# A minibinder against a bacterial TIGR02266 family protein

The target is a bacterial protein of the TIGR02266 family, and the sequence shown may be one domain of it. Its site is a face of beta strands, bordered by loops and part of a helix.

Target sequence: MDSHPIVVPVRFSGGGLALQSTTSRMSAEAAFVRSIVSPKEGVQMTVVLFLPGERLPLQLAGRVTEIVPIGSPGKEAGFWVAFASLPAEASKRLEDFLIKRRGAHPTPQAPIERRSFGRAPARLKVSWRSARDFLQAWSQNISRGGVFVATNDPPPLREVVELQLELPDGEPPARTKAEVVQRTTPEEARASGRAAGAGLQFIGGDDEFRRRLDACLEKLLK

The starting design, a helical minibinder of 64 residues: SNYEPMSPEEVERLFESMLDAYGGNPEALMDFLGEYSEEALEQFFGSAESLEQVLRLLEEELAQ

The predicted pose of the binder on its target:
């Protein structure tokens, strides 16, 4: 796919998600949306691109075509959305923007401490019945910086929660803060056959938590 | 559209994600946001209150 490193504010909805994020790559036919939680391949989405210098955003229909999991070497986590056919005017707006933005690159990142608001966050606890169940969760999402917590009362999207992981290595629980990036209510779960709960993204920069996870994994893999 | 208003915590997380897209560089993020009208930013962030919070967070980052 011929794409360019272009950051654009994007709203998208579909597949049980409704999020604001940014792209990190774009072409006239597709965009790569940054996310640790991805919809299933093939899911249809509404995509709203906010192009600089324009009063009205560009609303498109699209379909998820490829998922890049967290932890892929040298790659950002997220998913590709291929745009449906565009009216000629929308296509021109997009092409004109892409010509202006070709070759843009982000600067190297330095950690920046994030502010938090002073109210008690929701507390969520996760445990696994066995080392095998943990290693499966590791390969599916924990190595990618996320975890799913089954609950009939998931917190709202984007809420920051305290997360406690009871790891199967016989050590004290691991704790971190996480953002709700996917939410499935009991009503949605009943309709879709998925579990009610919250998909969580670990908040970055928690080196103690990461070391604790790595130590657990090393112990279990010996 | 019928998007729910974001909480202050949600706004902070979106701000942090956008800052990460610019390598944690608040001057780069400021330049990026400056390419948009206030109306477009209010639409993206969902409210004038959310936009004001983003601008306060950005000012704090620039002051450091």
């Amino acid at each position: 796919m011929d794409s360019h490193p272009i950051v654009v504010p994007v709203r998208f909805s579909g597949g049980g998600l409704a999020l604001q994020s940014t792209t990190s790559r774009m072409s006239a036919e597709a965009a790569f949306v940054r996310s640790i939680v991805s919809p299933k391949e093939g899911v249809q989405m509404t995509v709203v691109l906010f192009l600089p210098g324009e009063r009205l955003p560009l609303q498109l229909a699209g379909r998820v075509t490829e998922i890049v999991p967290i932890g892929s070497p040298g790659k950002e986590a997220g998913f590709w959305v291929a745009f449906a056919s565009l009216p000629a005017e929308a296509s021109k707006r997009l092409e004109d923007f892409l010509i202006k933005r070709r070759g843009a690159h982000p600067t190297p990142q330095a950690p920046i401490e994030r502010r938090s608001f002073g109210r008690a966050p929701a507390r969520l606890k996760v445990s696994w019945r066995s080392a095998r169940d943990f290693l499966q969760a590791w390969s599916q999402n924990i190595s990618r910086g996320g975890v799913f917590v089954a609950t009939n009362d998931p917190p709202p999207l984007r809420e920051v929660v305290e997360l406690q992981l009871e790891l199967p290595d016989g050590e004290p629980p691991a704790r971190t803060k996480a953002e709700v990036v996917q939410r499935t209510t009991p009503e949605e779960a009943r309709a879709s056959g998925r579990a009610a709960g919250a998909g969580l993204q670990f908040i970055g920069g928690d080196d103690e938590f990461r070391r604790r996870l790595d130590a657990c994994l090393e112990k279990l893999l010996k | 559209s019928n998007y729910e208003p974001m909480s202050p915590e949600e706004v902070e997380r979106l701000f942090e994600s956008m800052l990460d897209a610019y390598g944690g560089n608040p001057e780069a993020l400021m330049d990026f946001l400056g390419e948009y009208s206030e109306e477009a930013l209010e639409q993206f962030f969902g409210s004038a209150e959310s936009l004001e919070q983003v601008l306060r967070l950005l000012e704090e980052e620039l002051a450091q």

Nothing here is measured: every structure and every effect on binding is a computed prediction. Each variant is made from the current lead, the best design so far, and compared with it. The starting design is the first lead, and all edits are to the binder.

## The strand face and its margins

Variant 1 makes E12->R and Q43->M. E12 in helix 1 has no lasting target contact, while Q43 in helix 3 rests on target F50 and P57 and hydrogen-bonds through its backbone to target R11. Could these edits give the binder a tighter hold?

Result: No, the predicted hold stays similar, and the lead is unchanged. The pose shifts, but M43 keeps the same contacts, plausibly because methionine and glutamine have similar reach. R12 makes no steady contact.

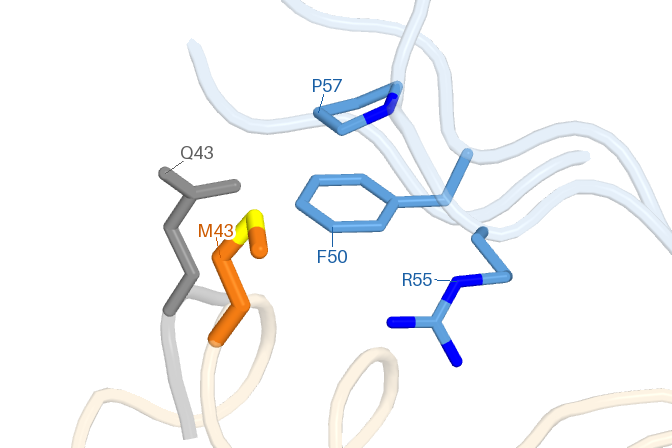
Q43->M beside target F50, R55 and P57, with the old side chain gray, the new one orange and target residues blue. Dashes in these pictures mark polar contacts in a single prediction; a bond that most other predictions lack is treated as absent in the text.

Variant 2 makes Y3->I and D20->P. Y3, in the opening loop, lies against target R11 and A18, and D20 in helix 1 grazes target R34 and Q109. Is the pair a help, a hindrance or neither?

Result: A hindrance to predicted binding. The variant cannot be placed reliably, so its contacts are unknown. Proline may disturb the helix, or isoleucine may replace the broad ring poorly.

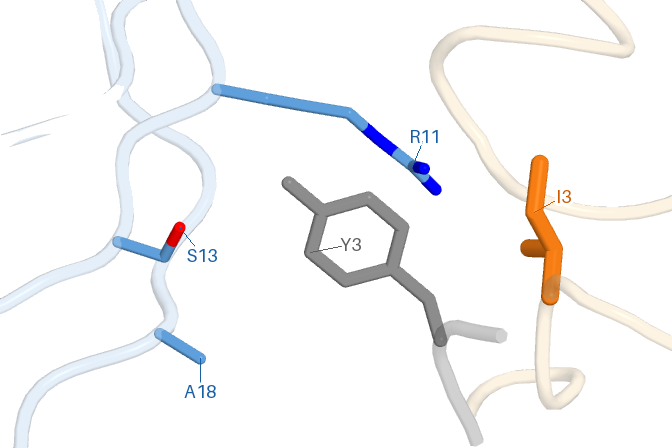
Y3->I laid onto the earlier pose, near target R11, S13 and A18.

Variant 3 edits two loops with M6->H and G23->Q. M6 leans on target Q20, and G23 just reaches target P108. Would you keep this variant or drop it?

Result: Drop it; predicted binding suffers, and no dependable pose emerges. Histidine may fit less well than flexible methionine, or the second loop may need the backbone freedom of glycine.

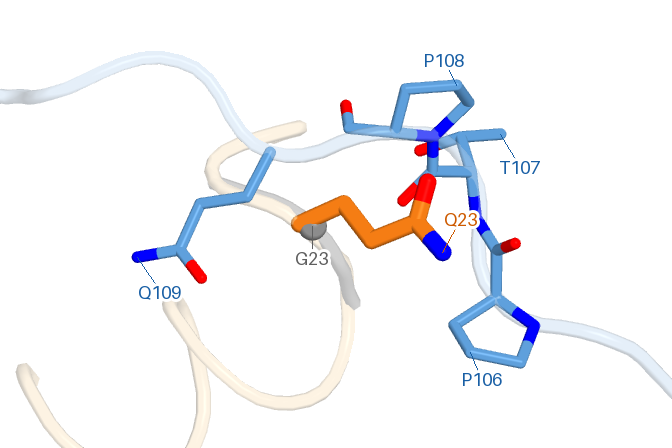
G23->Q laid onto the earlier pose, near target P106, T107, P108 and Q109.

Variant 4 makes Y3->R and E35->Q. Y3 meets target R11 and A18. E35 in helix 2 touches target P52, shares a backbone hydrogen bond with target G53 and forms a salt bridge with target R101. Does this make a weaker binder?

Result: Yes, a far weaker one is predicted, with an uncertain pose. Arginine brings positive charge near target R11, and glutamine removes the negative charge facing target R101. Either could be costly.

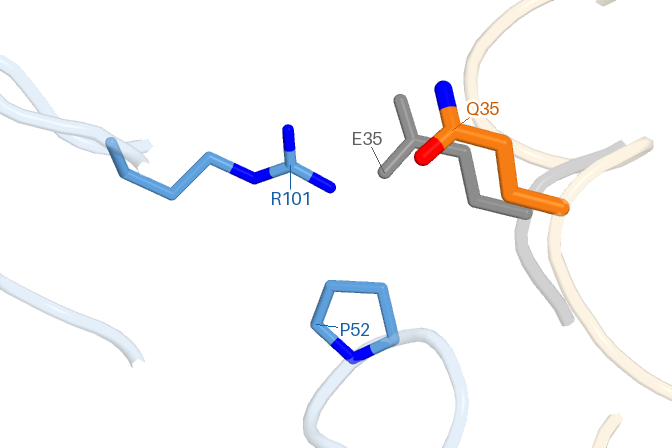
E35->Q laid onto the earlier pose, beside target P52 and R101.

Variant 5 makes L19->F and F44->G. L19 in helix 1 has no regular target partner. F44 in helix 3 nestles among target P9, V10, R11, Q20 and F50, its backbone hydrogen-bonded to that arginine. Does the binder bind better?

Result: No, it is predicted to bind far worse, with no trustworthy placement. Glycine probably leaves a hollow where the ring sat, though L19->F could contribute.

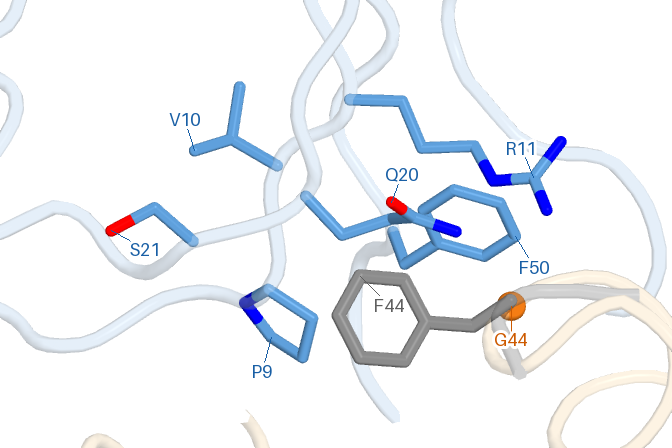
F44->G laid onto the earlier pose, among target P9, V10, R11, Q20 and F50.

Variant 6 makes N25->D and A40->S. Loop residue N25 has no steady target contact, and A40 in helix 3 brushes target F50 and E54. Would it bind any differently from the current lead?

Result: No, essentially no differently in the prediction, so neither edit is kept. The pose shifts, and S40 hydrogen-bonds to the backbone of target E54, while D25 finds no partner. The new bond may only repay the cost of taking a hydroxyl out of water.

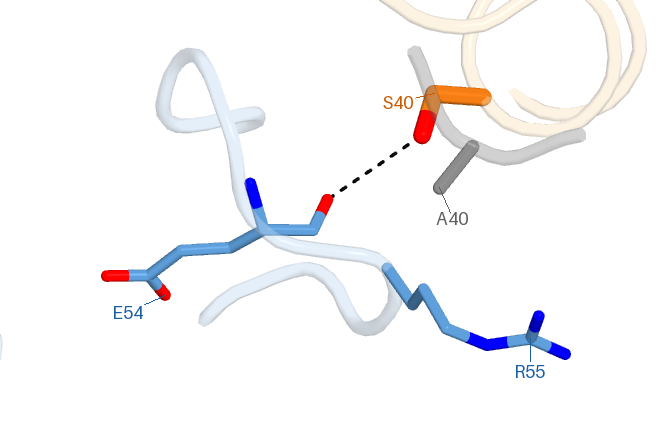
A40->S beside target E54 and R55.

## Where the target's strands meet the P52 loop

Variant 7 makes E35->N and Y36->I. E35 pairs with target R101. Y36, in the loop after helix 2, lies against target P9, F50, L51 and P52 and hydrogen-bonds to the backbone of target F50. Could these edits tighten the hold?

Result: No, a looser hold is predicted, and the pose is unresolved. Asparagine is shorter than glutamate and uncharged, and isoleucine lacks tyrosine's ring and hydroxyl, so both may give up useful interactions.

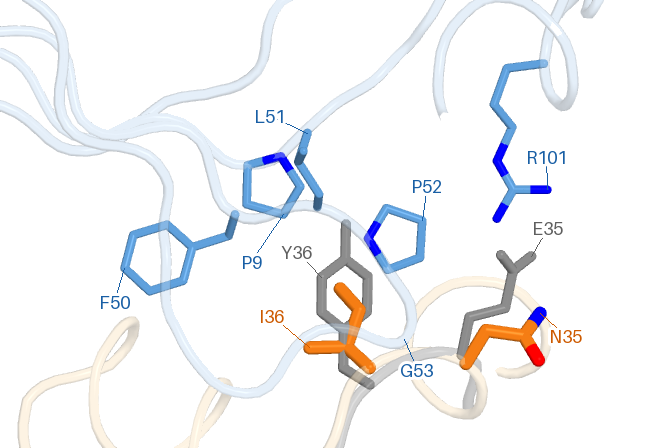
Y36->I and E35->N laid onto the earlier pose, near target P9, F50, P52 and R101.

Variant 8 makes R13->K and Y36->V. R13 in helix 1 has no lasting target contact, whereas Y36 spans target P9 and F50 through P52. What is your verdict: help, hindrance or neither?

Result: A predicted hindrance, without a reliable pose. Since R13->K preserves the charge, the likelier cause is that valine is too small to cover the same surface.

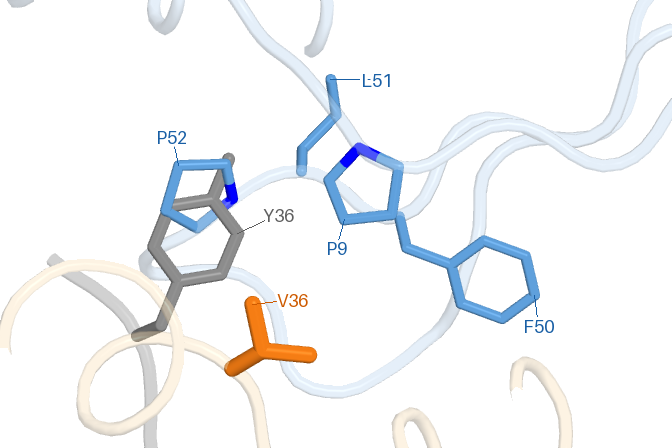
Y36->V beside target P9, F50, L51 and P52.

Variant 9 makes E12->D and Y36->R. E12 does not steadily engage the target, and Y36 covers the patch around target P9 and F50. Keep it or drop it?

Result: Drop it; predicted binding suffers greatly, and placement is uncertain. Arginine has length, but its charge probably suits this largely nonpolar patch poorly.

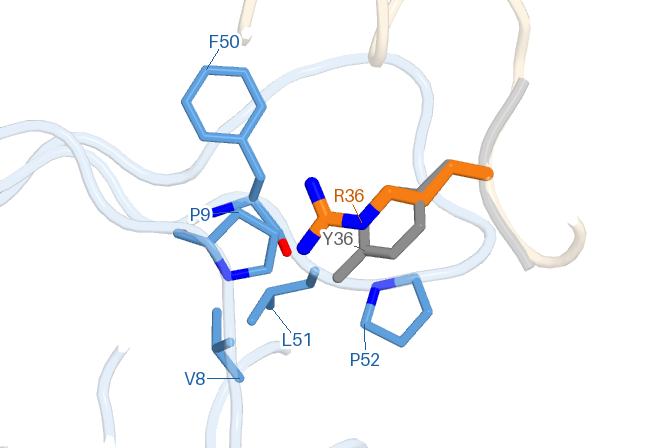
Y36->R laid onto the earlier pose, near target P9, F50, L51 and P52.

Variant 10 makes Q43->L and F44->D. Q43 rests on target F50 and P57, and F44 sits among target P9, V10, R11, Q20 and F50. Is this a weaker binder?

Result: Yes, far weaker by prediction, with no settled pose. Burying a small charged group in place of a ring is the likelier problem, although the leucine's share cannot be separated.

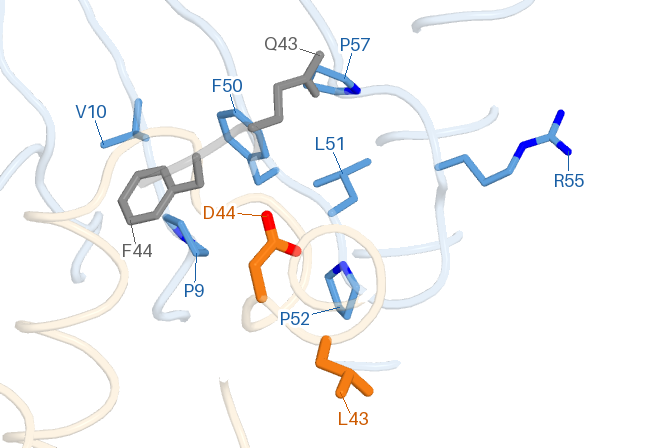
F44->D and Q43->L laid onto the earlier pose, near target P9, V10, F50 and P57.

Variant 11 makes E35->Q and G46->Q. E35 bridges to target R101, and loop residue G46 skims target R11. Does binding improve?

Result: No, computed binding is far worse, and the pose is unclear. E35->Q has now appeared in two large losses, which points toward the missing charge. Replacing a loop glycine could also strain the backbone.

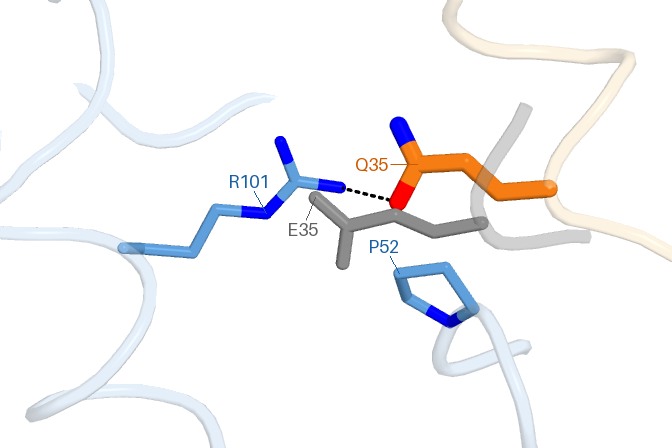
E35->Q beside target P52 and R101.

Variant 12 makes E9->K and F44->D. The binder's E9, in helix 1, has no regular contact, while F44 covers the strands around target V10 and F50. Would binding differ from the current lead's?

Result: Yes, it is predicted to be much weaker, with no dependable pose. A similar loss with a different companion edit strengthens the suspicion that aspartate cannot replace the ring.

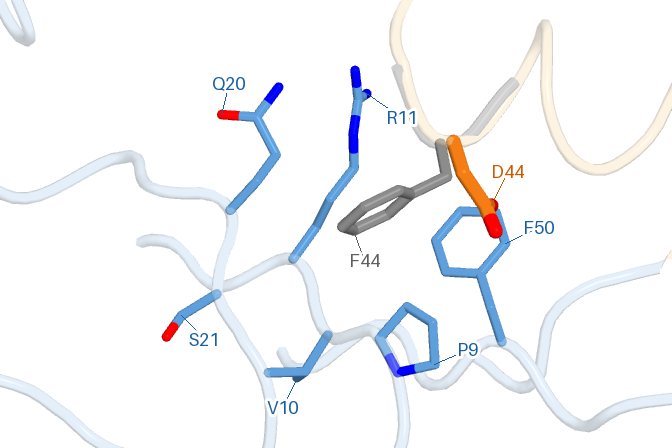
F44->D laid onto the earlier pose, among target P9, V10, R11, Q20 and F50.

Variant 13 makes F32->P and Y36->W. F32 in helix 2 touches target P9, as does Y36, which also hydrogen-bonds to the backbone of target F50. Could this pair grip more tightly?

Result: No, the modelled grip is looser, and the contacts cannot be established. Proline may break helix 2, and tryptophan, though aromatic, is bulkier than tyrosine and lacks its hydroxyl. The starting design remains the lead.

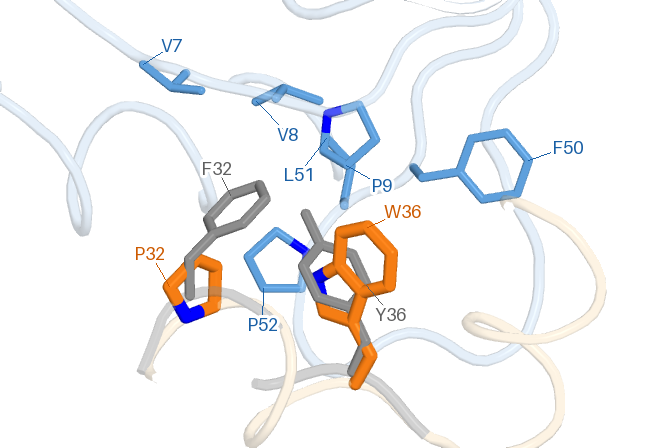
Y36->W and F32->P laid onto the earlier pose, near target V7, P9, F50 and P52.

## The binder's helices and opening loop

Variant 14 makes Y22->F and Q43->M. Y22 in helix 1 lies on target V7, and Q43 on target F50 and P57. Help, hindrance or neither?

Result: A large help to predicted binding, and this becomes the current lead. The pose shifts, yet both positions keep their partners. Removing a hydroxyl may suit the nonpolar target V7. Q43->M brought no gain alongside E12->R, which suggests that Y22->F or the combination matters, but neither edit is tested alone.

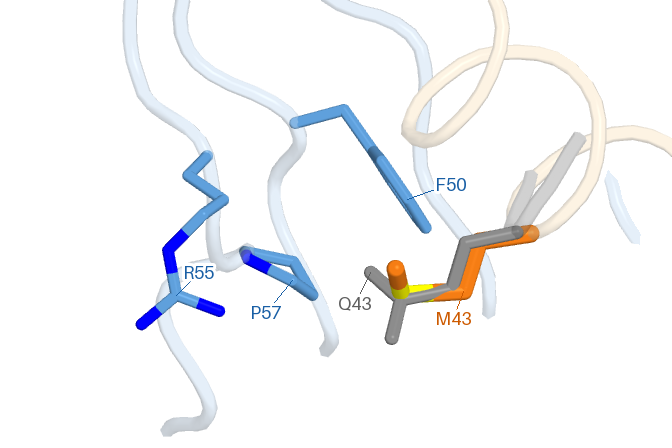
Q43->M beside target F50, R55 and P57.

Variant 15 adds S17->D and F45->H to this lead. S17 in helix 1 hydrogen-bonds to target R34 through both backbone and side chain, and F45 in helix 3 grazes target R11 and Q20. Would you keep it?

Result: Drop it; predicted binding suffers badly, and no reliable pose remains. Aspartate near arginine looks attractive, but it may spoil the serine's bonding geometry. Histidine might instead weaken the binder's own packing.

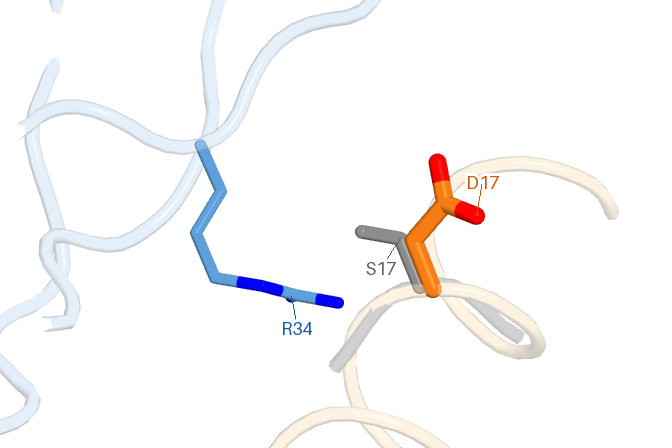
S17->D laid onto the earlier pose, beside target R34.

Variant 16 makes V54->F and L57->M in the binder's helix 4, where neither old residue has a steady target contact. Does this weaken the binder?

Result: Not weaker; predicted to be stronger, in fact, and it becomes the current lead. Neither new side chain engages the target, but the pose shifts. Binder Y3 gains target V48, F50 and P57, while binder L14 loses target Q20 and binder M43 loses its backbone bond to target R11. Repacking within the binder may be responsible, though the contacts do not settle this.

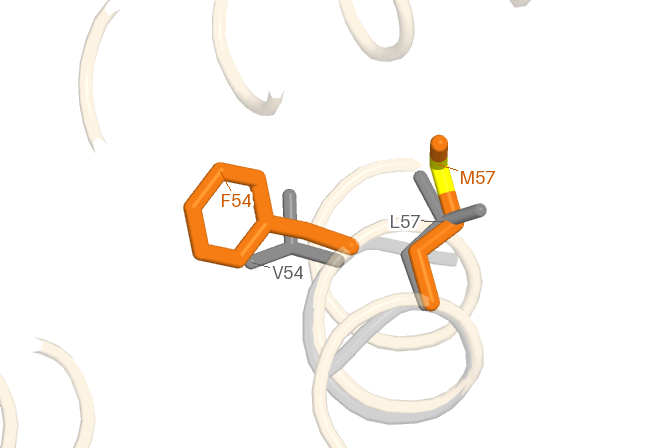
L57->M and V54->F, with the old binder laid onto the new pose and no target residue close enough to draw.

Variant 17 makes M18->S and E35->L in the new lead. M18 in helix 1 rests on target P9 and T22, and E35 bonds to target G53 and R101. Does it bind better?

Result: No, it is expected to bind far worse. In a shifted pose, S18 only brushes target T22 and R34. L35 touches target P52 and keeps the backbone bond to target G53, but the salt bridge is gone. Lost packing and lost charge may both contribute.

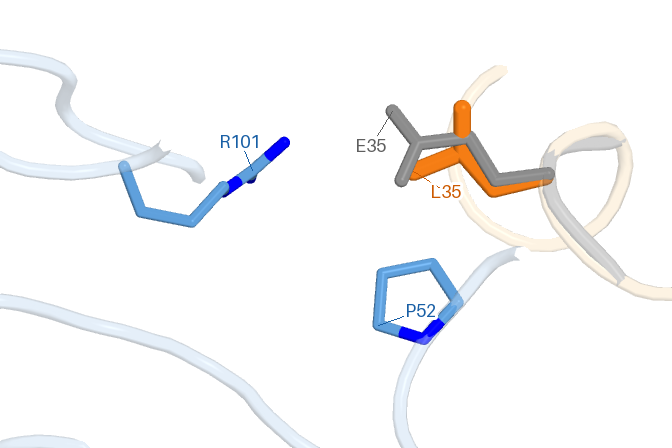
E35->L beside target P52 and R101, with the old binder laid onto the new pose.

Variant 18 makes Y3->F and F45->Y. Y3 now lies against target R11, V48, F50 and P57, while F45 just reaches target R11. Would it bind any differently from the current lead?

Result: Yes, more weakly in the prediction, so the lead stands. Both rings keep their partners, but the pose shifts and binder M18 loses target P9. The contacts do not reveal whether the removed hydroxyl or the added one is responsible.

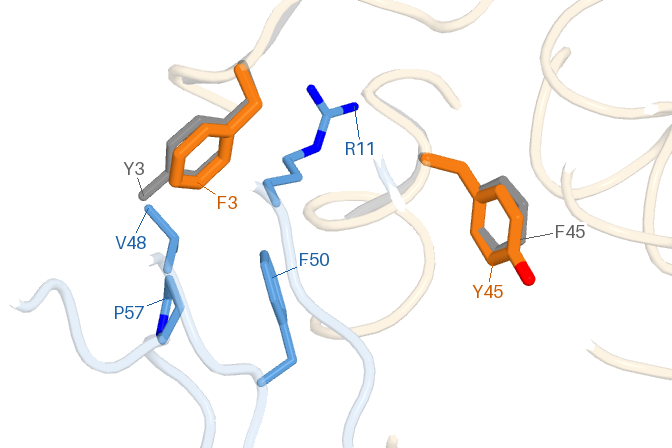
Y3->F and F45->Y near target R11, V48, F50 and P57, with the old binder laid onto the new pose.

## The whole interface

The best design is variant 16, which carries Y22->F, Q43->M, V54->F and L57->M and is predicted to bind far better than the start.

Final sequence: SNYEPMSPEEVERLFESMLDAFGGNPEALMDFLGEYSEEALEMFFGSAESLEQFLRMLEEELAQ

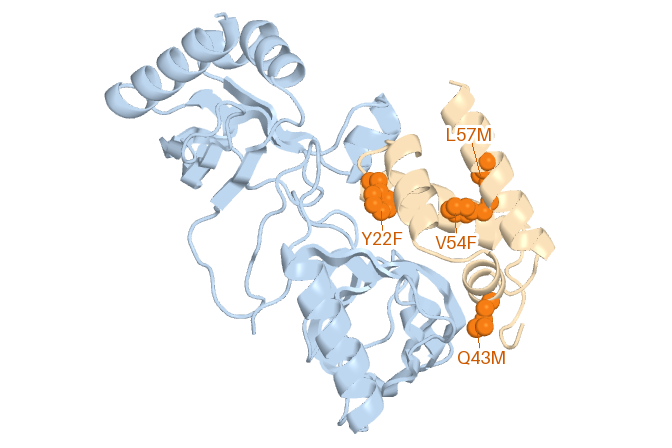
The final complex, with the target pale blue, the binder pale orange and side chains that differ from the start as orange spheres.

The predictions favor a binder with phenylalanine at 44 on the target's strands, tyrosine at 36 reaching the backbone of target F50, and glutamate at 35 facing target R101. Around these, they favor nonpolar binder residues M18, F22 and F32 over target V7 and P9, binder Y3 and M43 by target F50 and P57, and binder S17 beside target R34. The binder's F54 and M57 appear to help indirectly, as a pair.

Because the edits come in pairs, each single preference is an inference. With that caution, the predictions argue against removing the charge at binder position 35, replacing the tyrosine at 36, putting glycine or aspartate at 44, and introducing proline into the helices that meet the target.